Engineer: The target is a TIGR02265 family protein from Archangiaceae. Its site sets greasy helical side chains beside polar groups and arginines, so how can a nanobody cover the former while satisfying the latter?

The target sequence is: MPSTNVIPTPPGGVEADYERRIQMTTPEDTARGLFFNGVLSAVVSLGGDAALKQCHSQLNDKRFEKRFTDFASYPVADFLRLALAATRVLSPKLGGSELTQQRLGGQATHDFLSSMAGRTLLLLSGDSPKRLVGNLASGYRSAVSYGERIVSMQGDHAARVVMKRDFMLPLYNEGVLKALLESVHAKDAQVRAKPLGQLDCEYELSWS

The starting nanobody is: EVQLVESGGGLVQAGGSLRLSCVASGITISGNIMAWYRQPPGNERDWVATILDDNTAYADSVKGRFTVSRDNAKNTLYLQMNSLEPEDTATYYCWDMHYNIWGQGTLVTVSS

Predicted starting complex, target first:
Amino acid sequence: MPSTNVIPTPPGGVEADYERRIQMTTPEDTARGLFFNGVLSAVVSLGGDAALKQCHSQLNDKRFEKRFTDFASYPVADFLRLALAATRVLSPKLGGSELTQQRLGGQATHDFLSSMAGRTLLLLSGDSPKRLVGNLASGYRSAVSYGERIVSMQGDHAARVVMKRDFMLPLYNEGVLKALLESVHAKDAQVRAKPLGQLDCEYELSWS
Amino acid sequence: EVQLVESGGGLVQAGGSLRLSCVASGITISGNIMAWYRQPPGNERDWVATILDDNTAYADSVKGRFTVSRDNAKNTLYLQMNSLEPEDTATYYCWDMHYNIWGQGTLVTVSS
């Protein structure tokens, strides 16, 4: 890839970025429980039951020891705490915290897509990456209470997605968006994050 | 308090039409992902149609015959079923993904 002026991970690394983002949340910033369950499933898929037990120990919060209610809303700060714990536990095994973000986002998305809600969402896309991407803003409005997503199609095989006041890390979202594209059979799917600010990021999506 | 109620089912001859309604109370369905499922006698529940805003998708077995739509002013989801076949006999259920709630179902019987 050609070099860019954009640094995907701010100074202090992935863990510091999670901690900063947690401090910026309010109680009104929520995400659906299905995303929590997706990351918990991804921890097991990527690191086994031992990794999950280590996450539970670090979180020291019994809510994470049981399945969340898929369609209830929970503070996104709690999701970020879960993702931070998962990062700490998995990074030594997965080759570092940045690769762990991409793997975690991708695996959690894969696991979500096996649920009834995920399968139903995929059916709306009709195996069309263009339709999937065109539905992202509506999907996020249903899934989280915060931020904004602005989708600009760049023809039939590329798009620009701007997420404003989004708490998920750019590399995590790269994994999410790539897994979504692959789930509707996009060939050679590529996603590149270009941070625009503290909680603002542009994603360049392309497929063949 | 949050409730989906289906209606419009009944007995119809093959080739006929029915329109099912799903009235929501306690929530606003505008902007929600909603779907119709059906359960044929003695079988598992099968997906029929999904709607998000103006985007729709249909099972292959009903494409071209069934249309899902929404009337936000009436807080109601519809399923227009045309050219009905005996294989369409089932209990039809309305589902709201956002709240993960189902209606009680409405029986459609298509006779030869």
């Amino acid at each position: 890839m050609p070099s860019t002026n954009v640094i995907p991970t701010p100074p202090g690394g992935v863990e510091a970025d999670y901690e900063r983002r947690i401090q910026m949340t309010t109680p009104e910033d929520t995400a659906r429980g299905l995303f929590f369950n997706g990351v918990l499933s991804a921890v097991v898929s990527l690191g086994g039951d031992a990794a999950l037990k280590q996450c539970h120990s670090q979180l020291n919060d019994k809510r994470f020891e049981k399945r969340f209610t898929d369609f209830a809303s929970y503070p996104v700060a709690d999701f970020l705490r879960l993702a931070l714990a998962a990062t700490r536990v998995l990074s030594p095994k997965l080759g570092g915290s940045e690769l762990t973000q991409q793997r975690l986002g991708g695996q959690a998305t894969h696991d979500f897509l096996s649920s009834m809600a995920g399968r139903t969402l995929l059916l709306l896309s009709g195996d069309s990456p263009k339709r999937l991407v065109g539905n992202l803003a509506s999907g996020y409005r249903s899934a989280v209470s915060y931020g904004e997503r602005i989708v600009s199609m760049q023809g039939d095989h590329a798009a620009r997605v701007v997420m404003k006041r989004d708490f998920m890390l750019p590399l995590y979202n790269e994994g999410v968006l790539k897994a979504l594209l692959e789930s509707v059979h996009a060939k050679d799917a590529q996603v590149r994050a270009k941070p625009l600010g503290q909680l603002d990021c542009e994603y360049e999506l392309s497929w063949s | 308090e949050v409730q989906l109620v289906e209606s419009g089912g009944g007995l119809v001859q093959a080739g006929g039409s029915l329109r099912l309604s799903c009235v929501a109370s306690g929530i606003t369905i505008s902007g929600n992902i909603m779907a119709w499922y059906r359960q044929p006698p003695g079988n598992e529940r099968d997906w029929v149609a999904t709607i998000l805003d103006d985007n729709t998708a249909y099972a292959d077995s009903v494409k071209g015959r069934f249309t899902v739509s929404r009337d936000n002013a009436k807080n109601t989801l519809y399923l227009q079923m045309n050219s009905l076949e005996p294989e369409d006999t089932a209990t039809y259920y309305c589902w709201d993904m956002h709240y993960n709630i189902w209606g009680q179902g409405t029986l459609v019987t298509v006779s030869s």

Analyst: The structures and binding effects here are computed predictions, and experiments might show otherwise. Numbering runs sequentially along each chain, without an antibody scheme. Initially, the binder's Y37, W47, W95 and W102 cover the target's M116, T120 and L123, while CDR2 reaches its L124, N135 and S138. This design is our first reference, the best so far, on which replacements are made.

Engineer: What happens with T50->Y and N55->L, both in CDR2?

Analyst: The modelled interface deteriorates, so neither is kept. In the reference, binder T50 rests against target T120 and L124, and binder N55 hydrogen-bonds to target N135. The new design has no reliable placement, and crowding or a lost hydrogen bond could each be responsible.

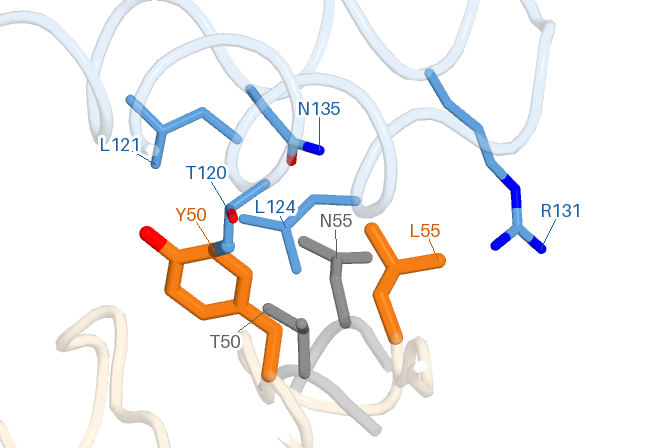
T50->Y and N55->L, with old side chains gray, new ones orange, and target T120, L121, L124, R131 and N135 blue. Dashes in these pictures mark polar contacts in a single prediction; the text counts only contacts that most of the models share.

Engineer: And G31->R in CDR1, together with T50->I?

Analyst: The pair is predicted to be harmless, without gain, and the reference stays. Isoleucine touches target T120 and L124, as threonine does. Binder G31 only grazes target S142, whereas arginine puts positive charge near target R141. Binder H98 and N100 also lose their contacts with target R32 and F71. Opposing effects may be cancelling.

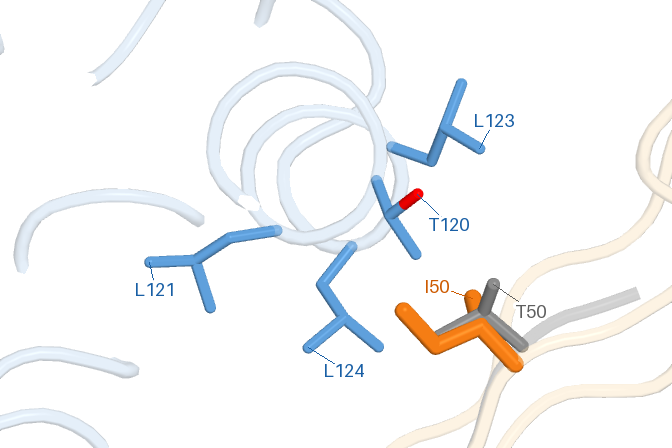
T50->I beside target T120, L121, L123 and L124.

Engineer: What about N55->Q?

Analyst: The modelled interface improves, and this becomes the reference. Glutamine keeps the hydrogen bond to target N135, and its extra carbon may let the amide reach more comfortably. Elsewhere, binder H98 gains packing against target R141 but loses a hydrogen bond to target R32, while binder D53 and M97 lose contacts with target S138 and F71. That mixed exchange leaves the cause uncertain.

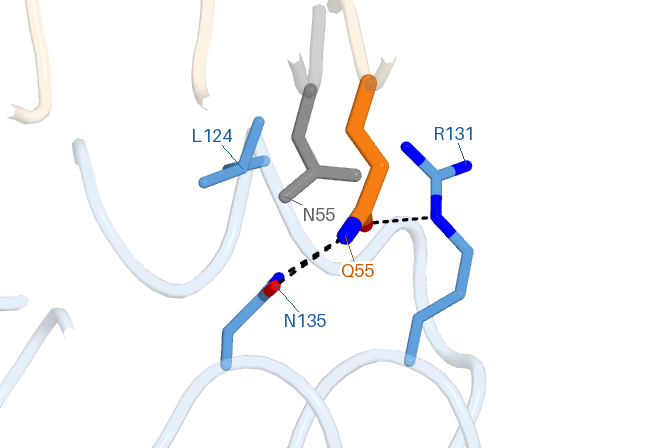
N55->Q near target L124, R131 and N135.

Engineer: How does A57->Y in CDR2 fare?

Analyst: The prediction is essentially unchanged, so alanine stays. Alanine only brushes target L123 and L124, while tyrosine lies against L124 and the binder shifts. Binder I33 and M97 gain contact with target F71, and binder W47 with target L124. However, binder L52 loses packing and binder G31 loses its backbone hydrogen bond to target R141, suggesting an even trade.

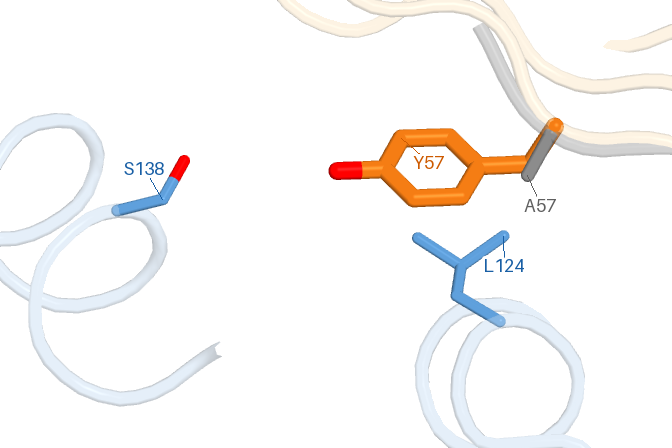
A57->Y near target L124 and S138, with the old binder laid onto the new pose.

Engineer: What does T50->R do?

Analyst: It is predicted to be very harmful and is dropped. Binder T50 sits against target L124, and with arginine the nanobody cannot be placed with confidence. A long, charged side chain probably fits poorly against this hydrophobic patch, where shedding water would be costly.

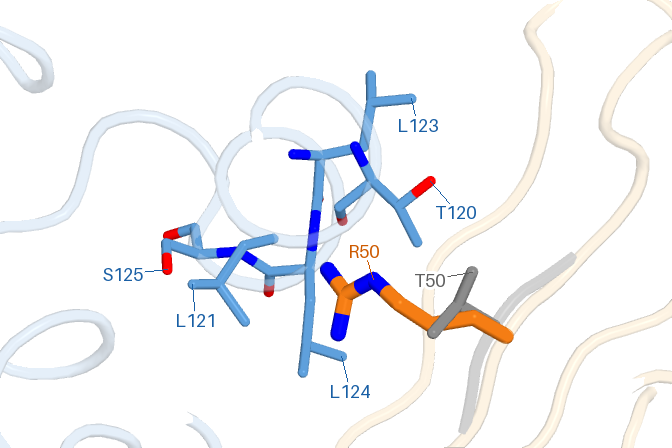
T50->R laid onto the earlier pose, with target T120, L121, L123, L124 and S125.

Engineer: And Q55->Y?

Analyst: The modelled interface deteriorates sharply, so glutamine remains. Its amide hydrogen-bonds to target N135, whereas the tyrosine design gives no trustworthy contacts to inspect. Tyrosine can also form hydrogen bonds, but its bulky, rigid ring presumably cannot reproduce the amide's geometry.

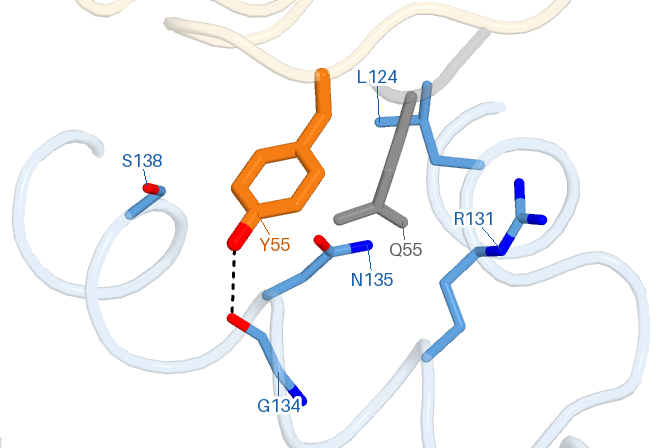
Q55->Y with target L124, R131, G134, N135 and S138.

Engineer: What follows from L52->F in CDR2?

Analyst: This replacement is predicted to be harmful, and the reference stands. Leucine fits against target L124, N135 and S138, a partly polar spot. The phenylalanine design's position is uncertain, so it is only an inference that the ring is too large.

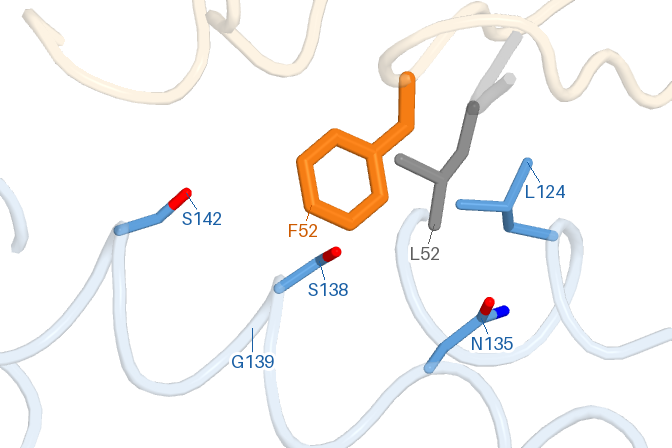
L52->F amid target L124, N135, S138, G139 and S142.

Engineer: How about H98->R in CDR3?

Analyst: The modelled interface holds level, and histidine is retained. Both residues lean on target R141 and hydrogen-bond through their backbone to target R32. Arginine gives up histidine's hydrogen bond to the backbone of target R141 and brings like charges close. The shared contacts may matter more than these differences.

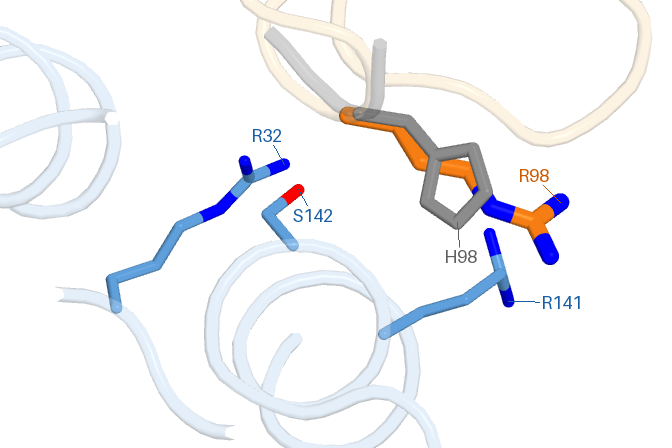
H98->R beside target R32, R141 and S142.

Engineer: What of T50->V combined with Q55->L?

Analyst: Together they are predicted to be very harmful, and both are discarded. Binder T50 touches target L124 and binder Q55 bonds to target N135, but no dependable arrangement emerges after the change. Valine roughly preserves threonine's shape, while leucine's side chain cannot hydrogen-bond. That makes position 55 the likelier culprit, though the pair does not isolate it.

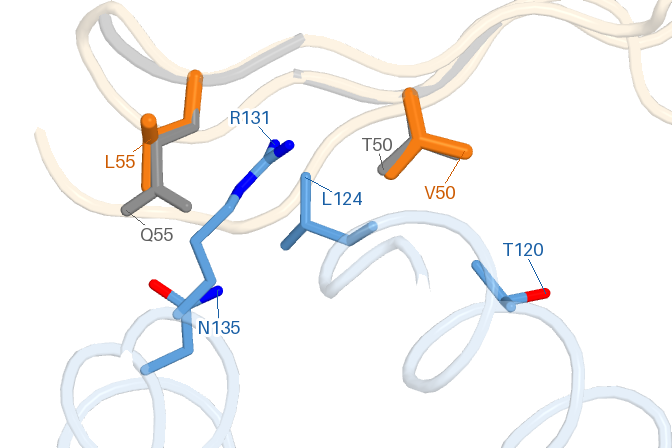
Q55->L and T50->V laid onto the earlier pose, with target T120, L124, R131 and N135.

Engineer: And L52->N in CDR2 with N100->T in CDR3?

Analyst: The modelled interface improves, and both join Q55 in the reference. Binder N52 still touches target L124, but exchanges leucine's packing against target N135 and S138 for a hydrogen bond to N135. Binder T100 meets target F71, as asparagine does. Binder I33 also gains target L124, and binder M97 gains target F112 and L121. A small amide plausibly suits the polar surroundings of position 52, but neither replacement can take sole credit.

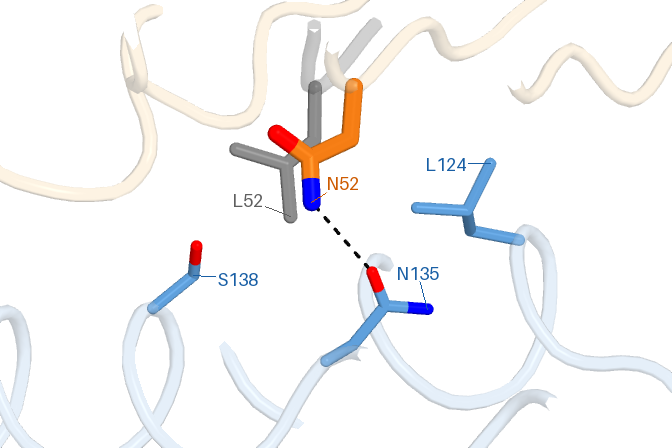
L52->N with target L124, N135 and S138.

Engineer: What does the binder's N32->S do in CDR1?

Analyst: It is predicted to be harmless, though no better, and is not adopted. Asparagine hydrogen-bonds to target R141, while the shorter serine makes no lasting contact. That bond appears dispensable, perhaps because water can substitute.

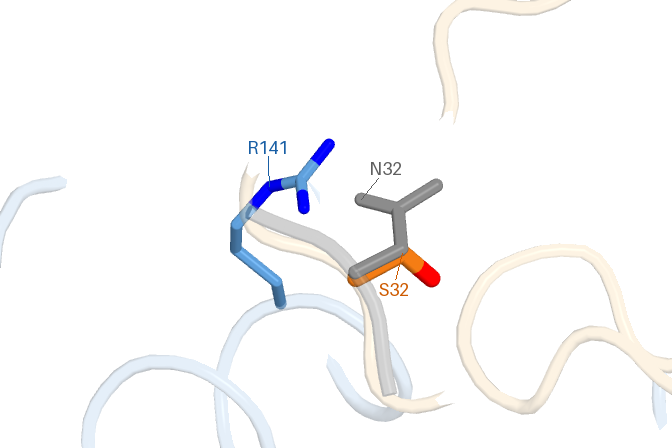
N32->S near target R141.

Engineer: And G31->I with N32->H in the same loop?

Analyst: Here the modelled interface deteriorates, leaving the reference as it is. Binder position 31 keeps its backbone hydrogen bond to target R141, but histidine loses asparagine's bond to that residue, and binder M97 leaves target L121. Since serine loses the same bond without penalty, added bulk at either position is a more plausible cause.

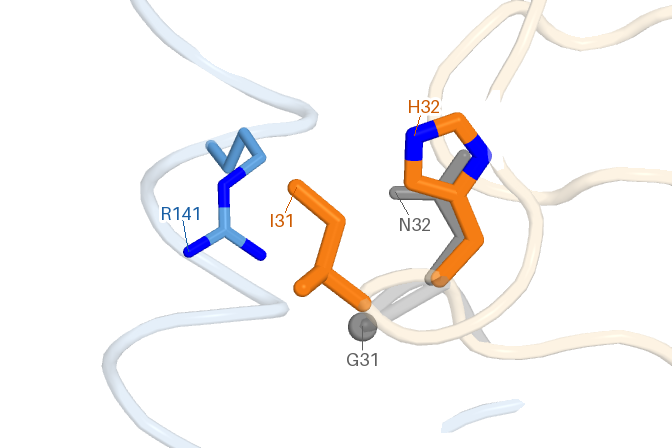
G31->I and N32->H beside target R141.

Engineer: How does T100->V compare?

Analyst: The modelled interface is about the same, so threonine stays. These similarly shaped side chains both rest on target F71, which suggests that the hydroxyl adds little there.

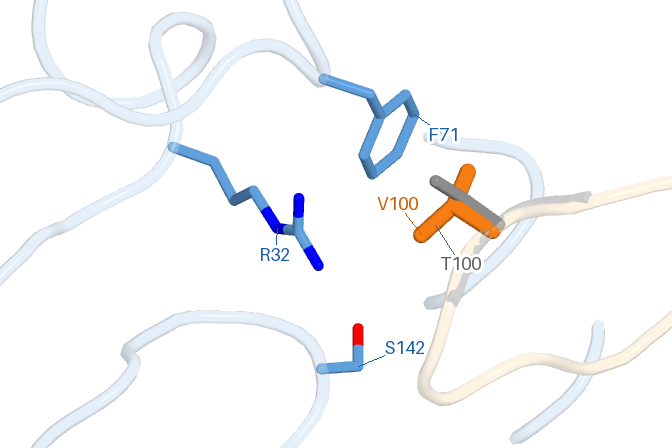
T100->V with target R32, F71 and S142.

Engineer: What about T50->I by itself?

Analyst: It is predicted to be helpful and enters the reference. Isoleucine keeps threonine's contacts with target T120 and L124 and adds target L123, although binder M97 loses target L121. A modestly larger hydrophobic group seems to fill this patch better. Its earlier neutral showing may reflect the accompanying G31->R or the different residues then around it.

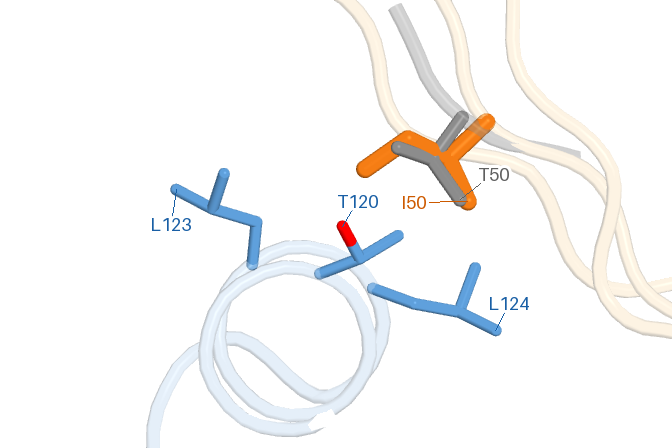
T50->I against target T120, L123 and L124.

Engineer: And W95->V in CDR3?

Analyst: The modelled interface deteriorates greatly, so tryptophan is kept. Its broad ring spans target M116, A117 and T120, whereas valine scarcely reaches M116. Binder M97 picks up target M116 and T120 but leaves target S142, and binder I33 loses target L124. The rearrangement apparently cannot make up for the missing ring.

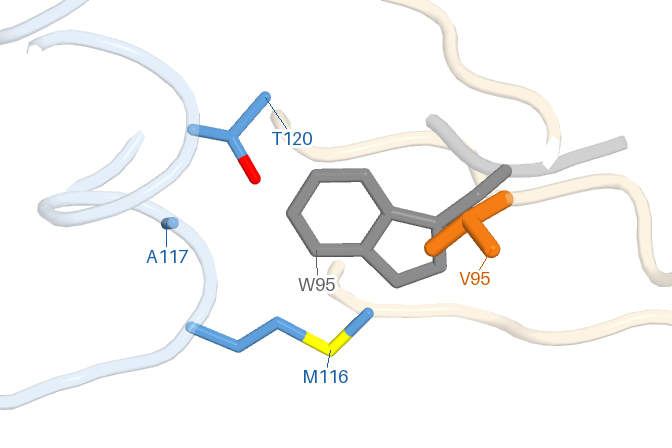
W95->V with target M116, A117 and T120.

Engineer: Which design is best overall?

Analyst: The one carrying T50->I, L52->N, N55->Q and N100->T. Its modelled interface is much improved over the start and is predicted with confidence.

Its sequence is: EVQLVESGGGLVQAGGSLRLSCVASGITISGNIMAWYRQPPGNERDWVAIINDDQTAYADSVKGRFTVSRDNAKNTLYLQMNSLEPEDTATYYCWDMHYTIWGQGTLVTVSS

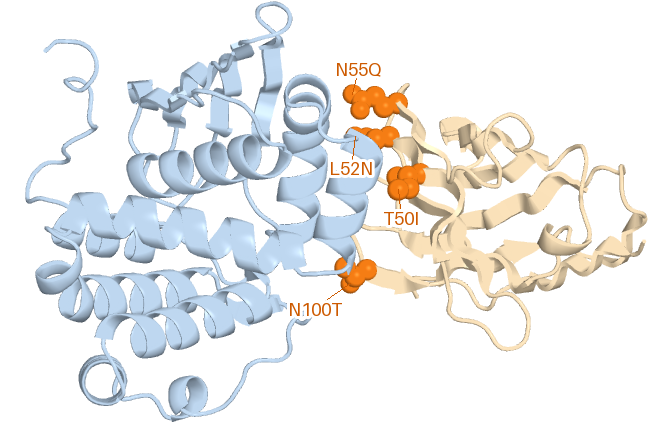
The whole final complex, with the target pale blue, the binder pale orange and side chains that differ from the start as orange spheres.

Engineer: So what does this target want from a binder?

Analyst: The predictions favor hydrophobic cover over the target's helical stretch from M116 to L124, with a broad aromatic ring at binder position 95 and a medium aliphatic side chain at 50. Binder I33, Y37, W47, M97 and W102 complete that cover, though no replacement tests them.

At the polar edge, they favor amides facing target N135: glutamine at binder position 55 and, less certainly, asparagine at 52, which also bonds to target S138. Binder G31 and H98 supply backbone hydrogen bonds to target R141 and R32, respectively, and either threonine or valine at binder position 100 suits target F71.

On the binder, the predictions argue against shrinking W95 to valine, putting arginine at 50, placing aromatic rings at 52 or 55, or enlarging 31 and 32 together. Leucine at 55 is also suspect, although it appears only in paired replacements.